Reading a minibinder interface on an SRPBCC domain protein

A tryptophan on a target loop, met by both of the main binder helices, is the landmark of this site. The target is an SRPBCC domain-containing protein from Chitiniphilus, possibly one domain of it, and the binder has 64 residues.

Target sequence: MNTDSDFVITRLLDAPRALVWQVHSDPAHLARWWGPKGCAIDVAKLDFTPGGLFHYAMRWQEQPPIWGRFVYREIEAPRHMVYVNSFADAQGGIVRNPWSATWPLEMLTTLTLEEEGAQTRLTIRSSPLTADEEEIRTFVAGHKSMEQGFSGTIEQLSDYLASLPRGA

Starting binder: MSEEAESGLQMFEFFRNIVEYRAENGDLSEDEAKEELEELEEYFREFFKNLGDPEIFEEFLRRR

Predicted complex (target, then binder):
């Protein structure tokens, strides 16, 4: 595994780990916080099991939607998951990024939740899966942009968690 | 400006920054970078046209 190409982001969330896990594993929750800011998320499917599919649409008003997918490889509740993610078509098939011909087709992503008192440390690590050298260079060139995008999504997650009852 | 338009600009910038980074580091020639940017701009012109806000994107491009 090429550690120089890995993207990593870590954030401390003001919520217990079980709640953070719950909002990742339920399609109704995911629809409230997942995805880019300014984008409505429609969850077409969430099969939250190893080998299962998360298939979703990103909608900007009058645009044709942009689809994405995860296929889970490992799920170790409430602390760890591994999935392969990509863009998708409306049927859940893999497609390339519509904005960059050299963006890797698939990425391997690990999400880890560690308890820190009453809070949770979220770490996301993502790397290209079976990418050529140009795709790896494109991914590395995108690290700053990915940090900005993930920070926005994690801010939405943090806001959503704050809206939920504690001890639920 | 709507959240959808703001999201569109951020997404355009995401991939424009990648092209510029690769050009600066010698991964793309000037001609290759120009071609990739033109394709990206063509996509987002249609995106903003479909939002009903083509002037926002054209004004954003003129700042360069």

That tryptophan is target W99. The site also includes loop residues around target K37 and W60 and a helical stretch from E134 to M146. All structures here are predicted, and every outcome is computed from them rather than measured. Each round makes replacements in the binder and compares the result with the incumbent, the best design so far.

1. Problem: Binder E4, in helix 1, packs against target W60 and Q61 and hydrogen-bonds to Q61. What does E4->A do? Solution: It brings a predicted gain and becomes the incumbent. A4 rests on target G38, and binder E3 now touches target K37, although binder S7 loses its hydrogen bond to target W60. A small side chain may let this end of the helix settle more comfortably.

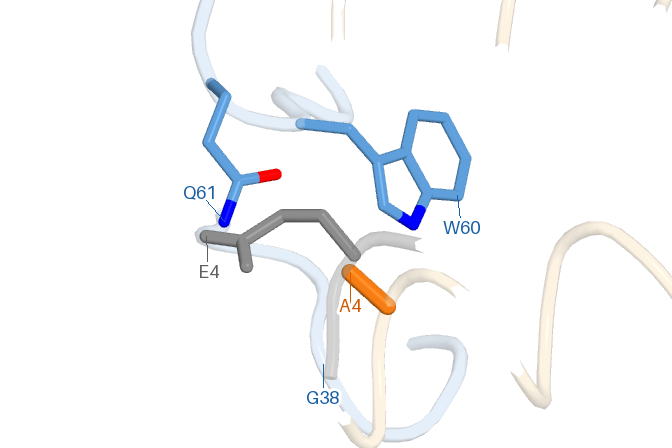
E4->A near target G38, W60 and Q61, with the old side chain gray, the new one orange and target residues blue. Throughout, dashed lines are the polar contacts of just the one model drawn; the text goes by what most predictions agree on, which may be fewer bonds.

2. Problem: Binder E3, in helix 1, lies against target K37. How does E3->K fare? Solution: It ranks far lower. K3 only grazes target G38, and contacts shift along the helix. Placing a positive charge beside the target's lysine is a plausible cause.

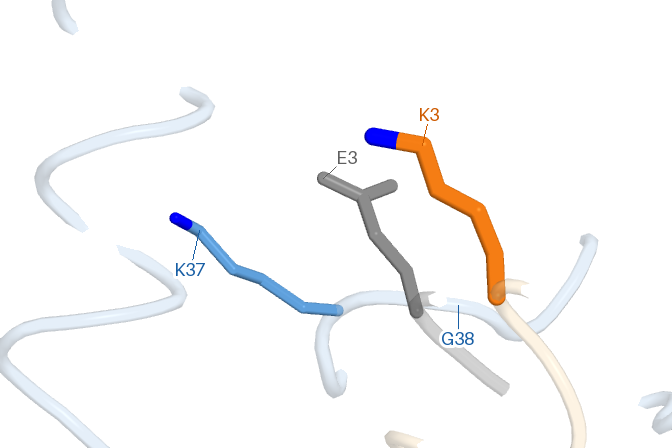
E3->K with target K37 and G38.

3. Problem: In helix 1, binder F15 packs on target N97, W99 and S100, Y21 on target R137 and A141, and N25 just brushes R137. What follows from F15->W/Y21->E/N25->D? Solution: The trio ranks higher and is carried forward as the new incumbent. W15 keeps the old contacts and adds target W103, which binder F14 releases. E21 touches only A141, and D25 has no steady partner. The larger ring or added negative charge near R137 could help, but neither is isolated.

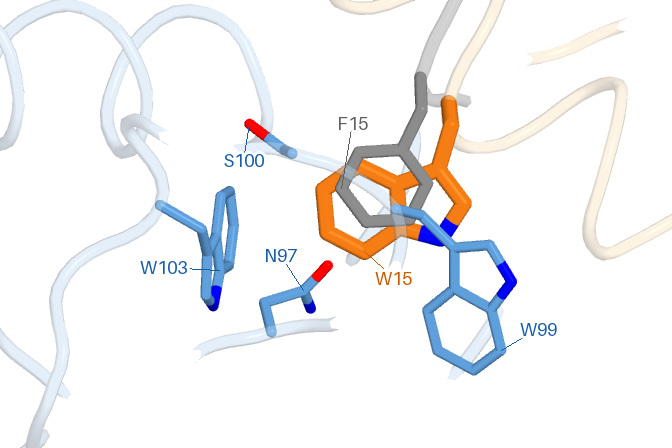
F15->W among target N97, W99, S100 and W103.

4. Problem: Binder Y43, in helix 2, leans on target W99. What is the effect of Y43->K? Solution: It is predicted to be harmless but no improvement, so the incumbent stays. K43 still packs on W99 and hydrogen-bonds to the backbone of target P98. Lysine's long carbon chain can apparently stand in for the ring.

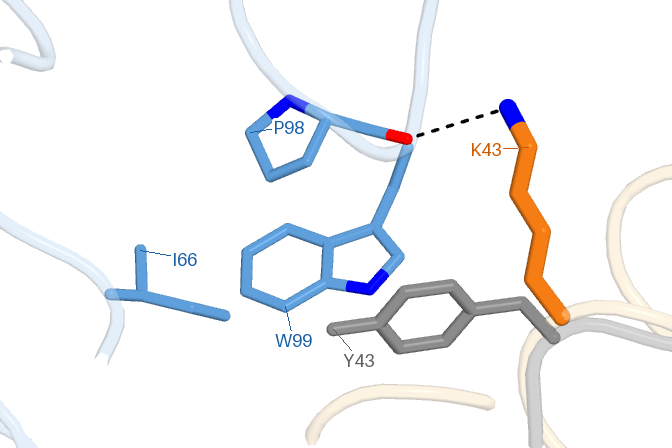
Y43->K beside target I66, P98 and W99.

5. Problem: Binder L40, in helix 2, also packs on target W99. Does L40->I matter? Solution: The rank hardly moves, and leucine is retained. I40 barely reaches W99, suggesting that this particular contact contributes little.

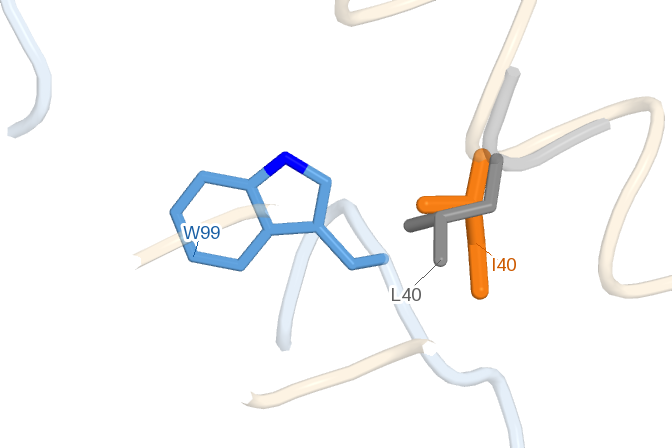
L40->I next to target W99.

6. Problem: Binder E3 now only grazes target G38. In helix 2, binder F47 packs on target W60 and Q63, with its backbone hydrogen-bonded to Q63, and L51 touches target Q61. How does E3->I/F47->Q/L51->N compare? Solution: It is a predicted loss. I3 packs on target K37 and G38, Q47 keeps the old partners, and N51 hydrogen-bonds to Q61, Q63 and the target E62 backbone. However, binder M11 loses its packing on W60 and S7 its hydrogen bond there. The new polar contacts may not repay that disturbance, though no single replacement can be blamed.

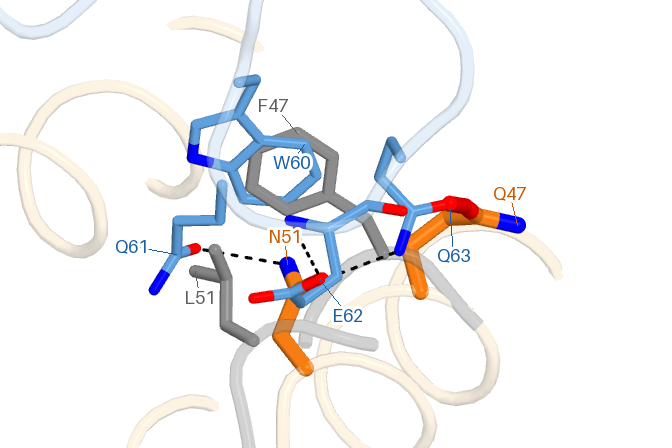
L51->N and F47->Q with target W60, Q61, E62 and Q63.

7. Problem: Binder Y43 and F44 both contact target W99, while L51 meets target Q61. Where does Y43->D/F44->M/L51->E rank? Solution: It falls below the incumbent. D43 still touches W99, M44 has no steady target contact, and E51 only skims target Q63. Binder F47 and N50 lose their hydrogen bonds to Q63. Helix 2 seems less well seated, with the responsibility unresolved.

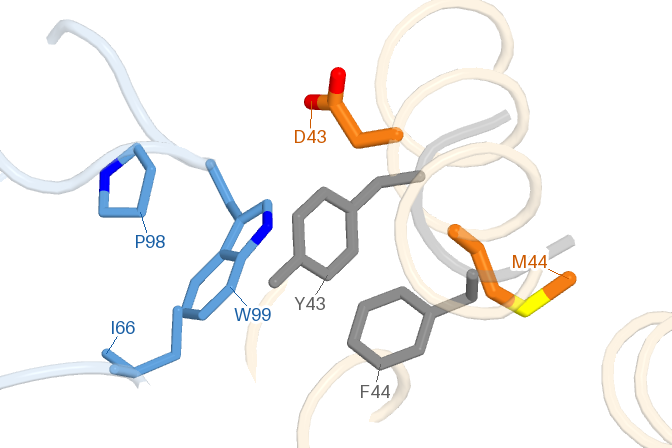
Y43->D and F44->M near target I66, P98 and W99.

8. Problem: Binder D27, in the loop after helix 1, forms a salt bridge with target R137. What happens with D27->R? Solution: The replacement is predicted to be harmful. R27 still packs against R137, but attraction has become an encounter between like charges, which probably explains the drop.

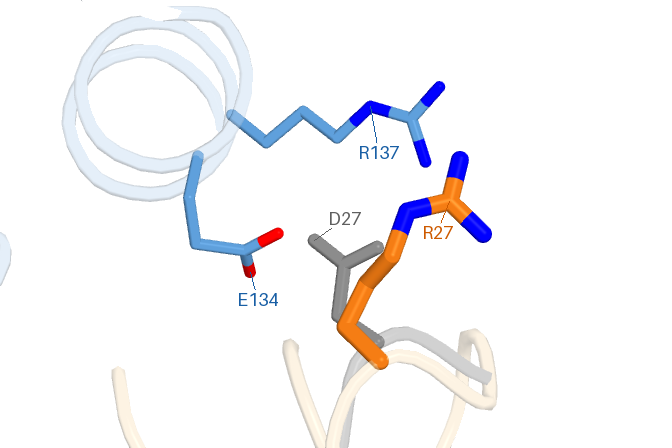
D27->R with target E134 and R137.

9. Problem: Binder S29, in the same loop, has no steady target contact. What comes of S29->T? Solution: The design ranks level with the incumbent and is not adopted. T29 also stays clear of the target, so the extra methyl group presumably has little to affect.

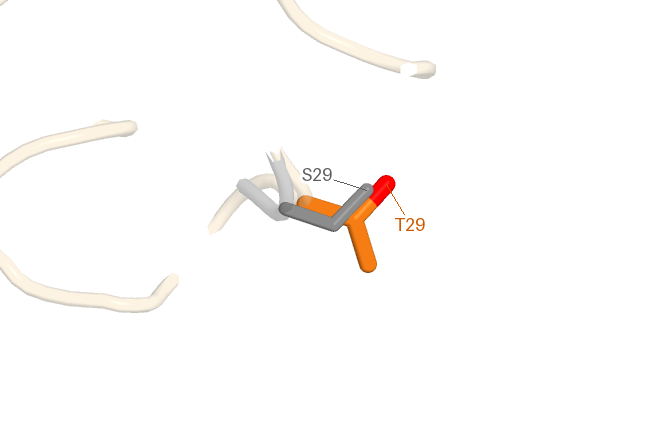
S29->T, with no target residue close enough to draw.

10. Problem: In helix 1, binder F14 packs on target S145 and M146, with a backbone hydrogen bond to S145. Binder R22 hydrogen-bonds to target T102 and T138 and forms a salt bridge with E134, while F44 meets target W99. What does F14->P/R22->F/F44->V yield? Solution: The predicted loss is large, and the binder can no longer be placed with confidence. Contacts cannot be read, but proline tends to break helices, phenylalanine cannot supply arginine's polar bonds, and valine has a short reach. Any of these could contribute.

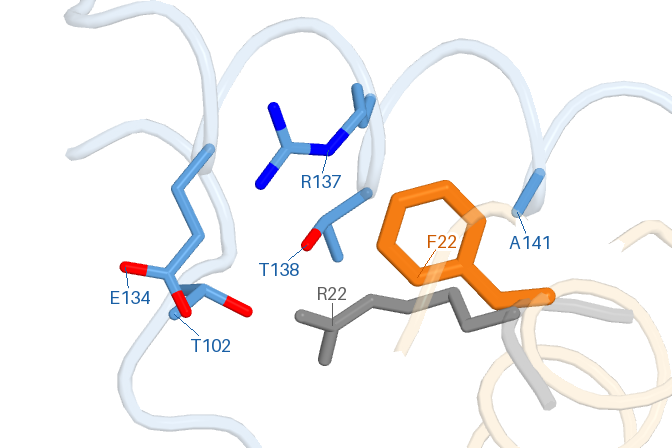
R22->F with target T102, E134, R137, T138 and A141.

11. Problem: Binder L40 and F44 lie against target W99, and F47 against target W60 and Q63. How does L40->F/F44->L/F47->L perform? Solution: It ranks far lower. F40 holds on to W99, but L44 loses steady contact, and L47 gives up both W60 and the backbone hydrogen bond to Q63. Hydrophobic character alone seems insufficient, with shape and reach likely mattering too.

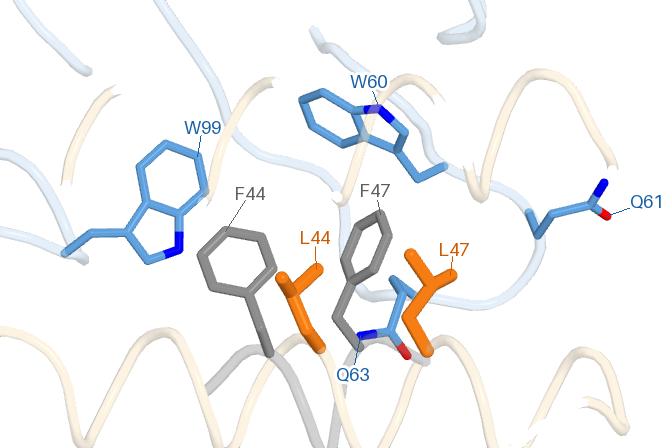
F47->L and F44->L near target W60, Q61, Q63 and W99.

12. Problem: Binder S7, in helix 1, packs on target G38 and hydrogen-bonds to target W60 and the K37 backbone. Binder F44 touches target W99, and F47 touches W60 and Q63. What results from S7->K/F44->I/F47->H? Solution: The set is predicted to be very harmful. K7 keeps the K37 and G38 contacts, I44 scarcely touches W99, and H47 packs on and hydrogen-bonds to Q63. Binder positions 4, 7 and 47 all let go of W60, a likely part of this combined loss.

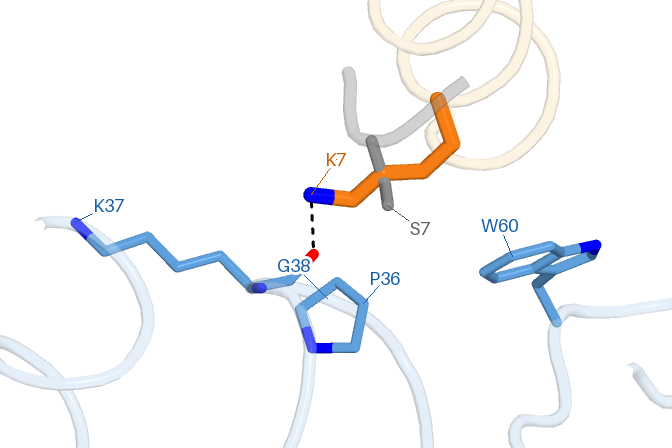
S7->K beside target P36, K37, G38 and W60.

13. Problem: Binder M11, in helix 1, contacts both target W60 and W99. What does M11->I change? Solution: It is predicted to be harmless, leaving the incumbent in place. I11 touches both tryptophans as well, so a similarly sized aliphatic side chain appears adequate.

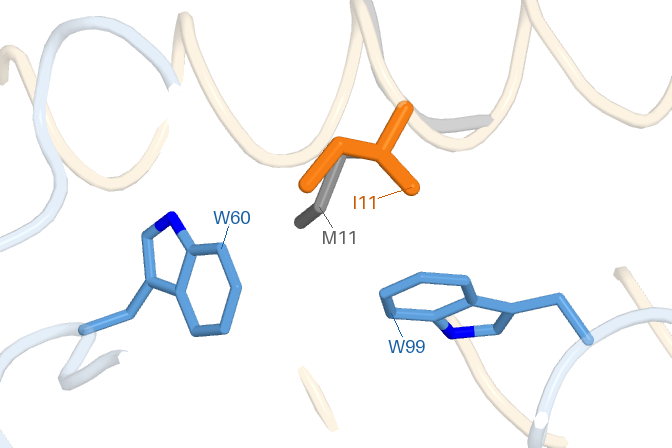
M11->I with target W60 and W99.

14. Problem: Binder W15 packs on target N97, W99, S100 and W103. How does W15->Y rank? Solution: It comes out about even, and tryptophan stays. Y15 loses W103 but keeps the rest and hydrogen-bonds to N97. The new bond may offset the lost packing, or the W103 contact may simply matter little.

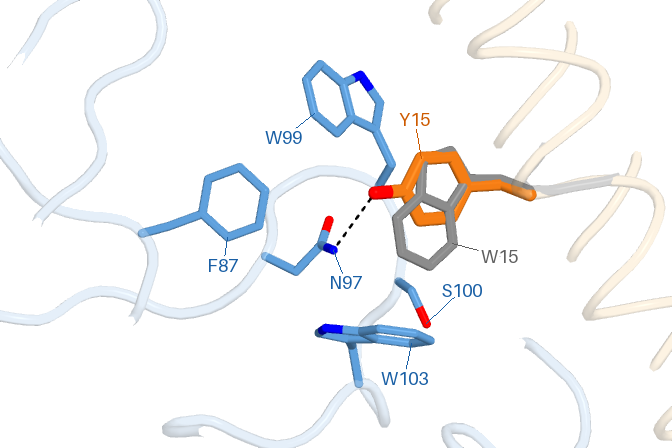
W15->Y among target F87, N97, W99, S100 and W103.

15. Problem: Binder I18, in helix 1, sits against target W103, A141, G142 and S145. What is the outcome of I18->F? Solution: A large predicted loss follows. F18 trades S145 for target T138, while binder F14 loses its hydrogen bond to S145, E21 leaves A141, and R22 loses its salt bridge with target E134. The ring is probably too bulky and pries the binder from the target helix.

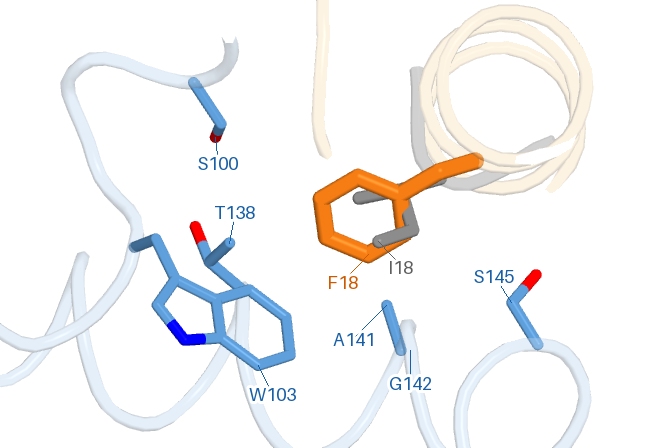
I18->F with target S100, W103, T138, A141, G142 and S145.

16. Problem: Binder M11 touches target W60 and W99, Y43 touches W99, and F47 touches W60 and Q63. What does M11->I/Y43->K/F47->W produce? Solution: There is no clear change in rank, so none is carried forward. I11 and W47 preserve the old contacts, while K43 hydrogen-bonds to the target P98 backbone without packing on W99. The first two replacements were neutral alone, which suggests that tryptophan is acceptable at position 47.

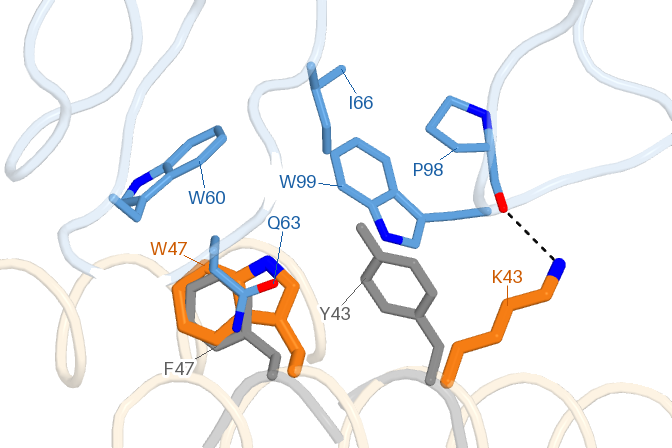
F47->W and Y43->K near target W60, Q63, I66, P98 and W99.

17. Problem: Binder F47 lies on target W60 and Q63. What does F47->D do by itself? Solution: It ranks lower. D47 keeps its packing and backbone hydrogen bond with Q63 but no longer reaches W60, and binder N50 loses its bond to Q63. A short, charged side chain is probably a poor substitute for a ring against tryptophan.

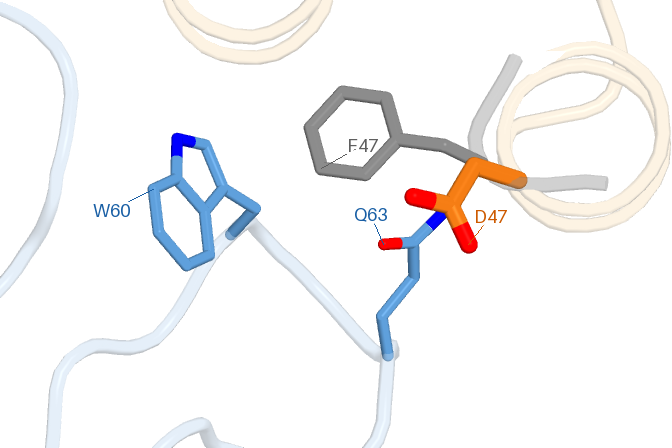
D47 and the original phenylalanine of F47->D beside target W60 and Q63.

18. Problem: Binder Q10, in helix 1, makes only glancing contact with target K37. What effect has Q10->E? Solution: The replacement is predicted to be harmless, and the incumbent stands. E10 finds no steady partner, so no salt bridge with K37 emerges. Binder D27 comes near the like-charged target E134, with no evident net cost.

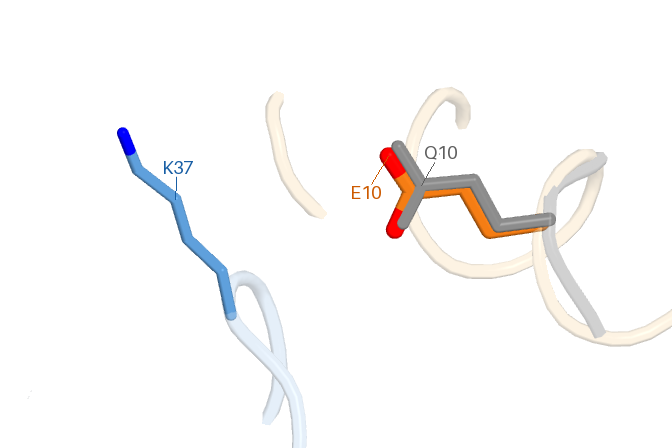
Q10->E near target K37.

19. Problem: Binder M11 contacts target W60 and W99, L40 contacts W99, and F47 contacts W60 and Q63. How does M11->F/L40->F/F47->Y turn out? Solution: It ranks far lower. All three keep their partners, F11 adds target P36, and binder A4 slips off W60. These contacts do not explain so large a drop. Crowding is possible, and L40->F also appears in the large loss of round 11, but it is never tested alone.

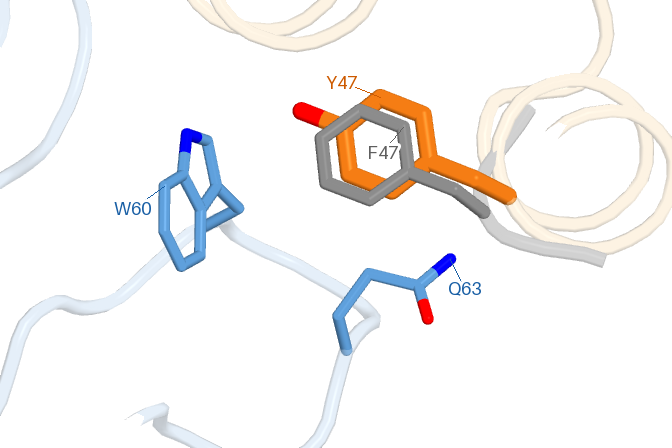
F47->Y with target W60 and Q63.

The best design is the incumbent from round 3, carrying E4->A/F15->W/Y21->E/N25->D. It ranks far higher than the starting binder, and its interface is predicted with confidence.

Final binder: MSEAAESGLQMFEFWRNIVEERAEDGDLSEDEAKEELEELEEYFREFFKNLGDPEIFEEFLRRR

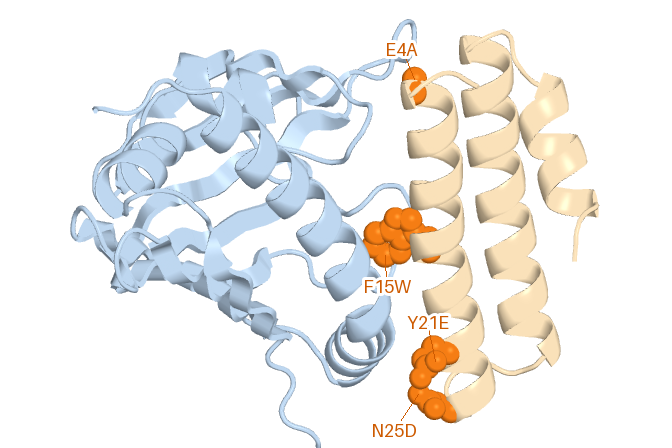
The whole final complex, with the target pale blue, the binder pale orange and side chains that differ from the start as orange spheres.

For this target, the predictions favor hydrophobic cover over W60 and W99. Methionine or isoleucine at binder position 11 spans both, and tryptophan or tyrosine at 15 lies against the W99 loop. Phenylalanine at 47 covers W60, with tryptophan apparently tolerated. Phenylalanine at 44 looks worth keeping, since every design replacing it ranks lower, although always with other changes. Binder position 43 accepts lysine, 40 accepts isoleucine, and 10 and 29 tolerate conservative replacements.

Near target G38 and W60, the predictions favor alanine over glutamate at binder position 4, with S7 supplying hydrogen bonds in the best model. Along the target helix, they favor compact isoleucine at 18 and aspartate at 27, facing target R137. Binder F14 and R22 also grip this helix, though their individual worth is untested.

The predictions argue against positive charge at binder positions 3 and 27, a bulky ring at 18 and aspartate at 47. They also give reason for caution about enlarging several side chains around the target's tryptophans at once, or trading hydrophobic packing there for extra hydrogen bonds.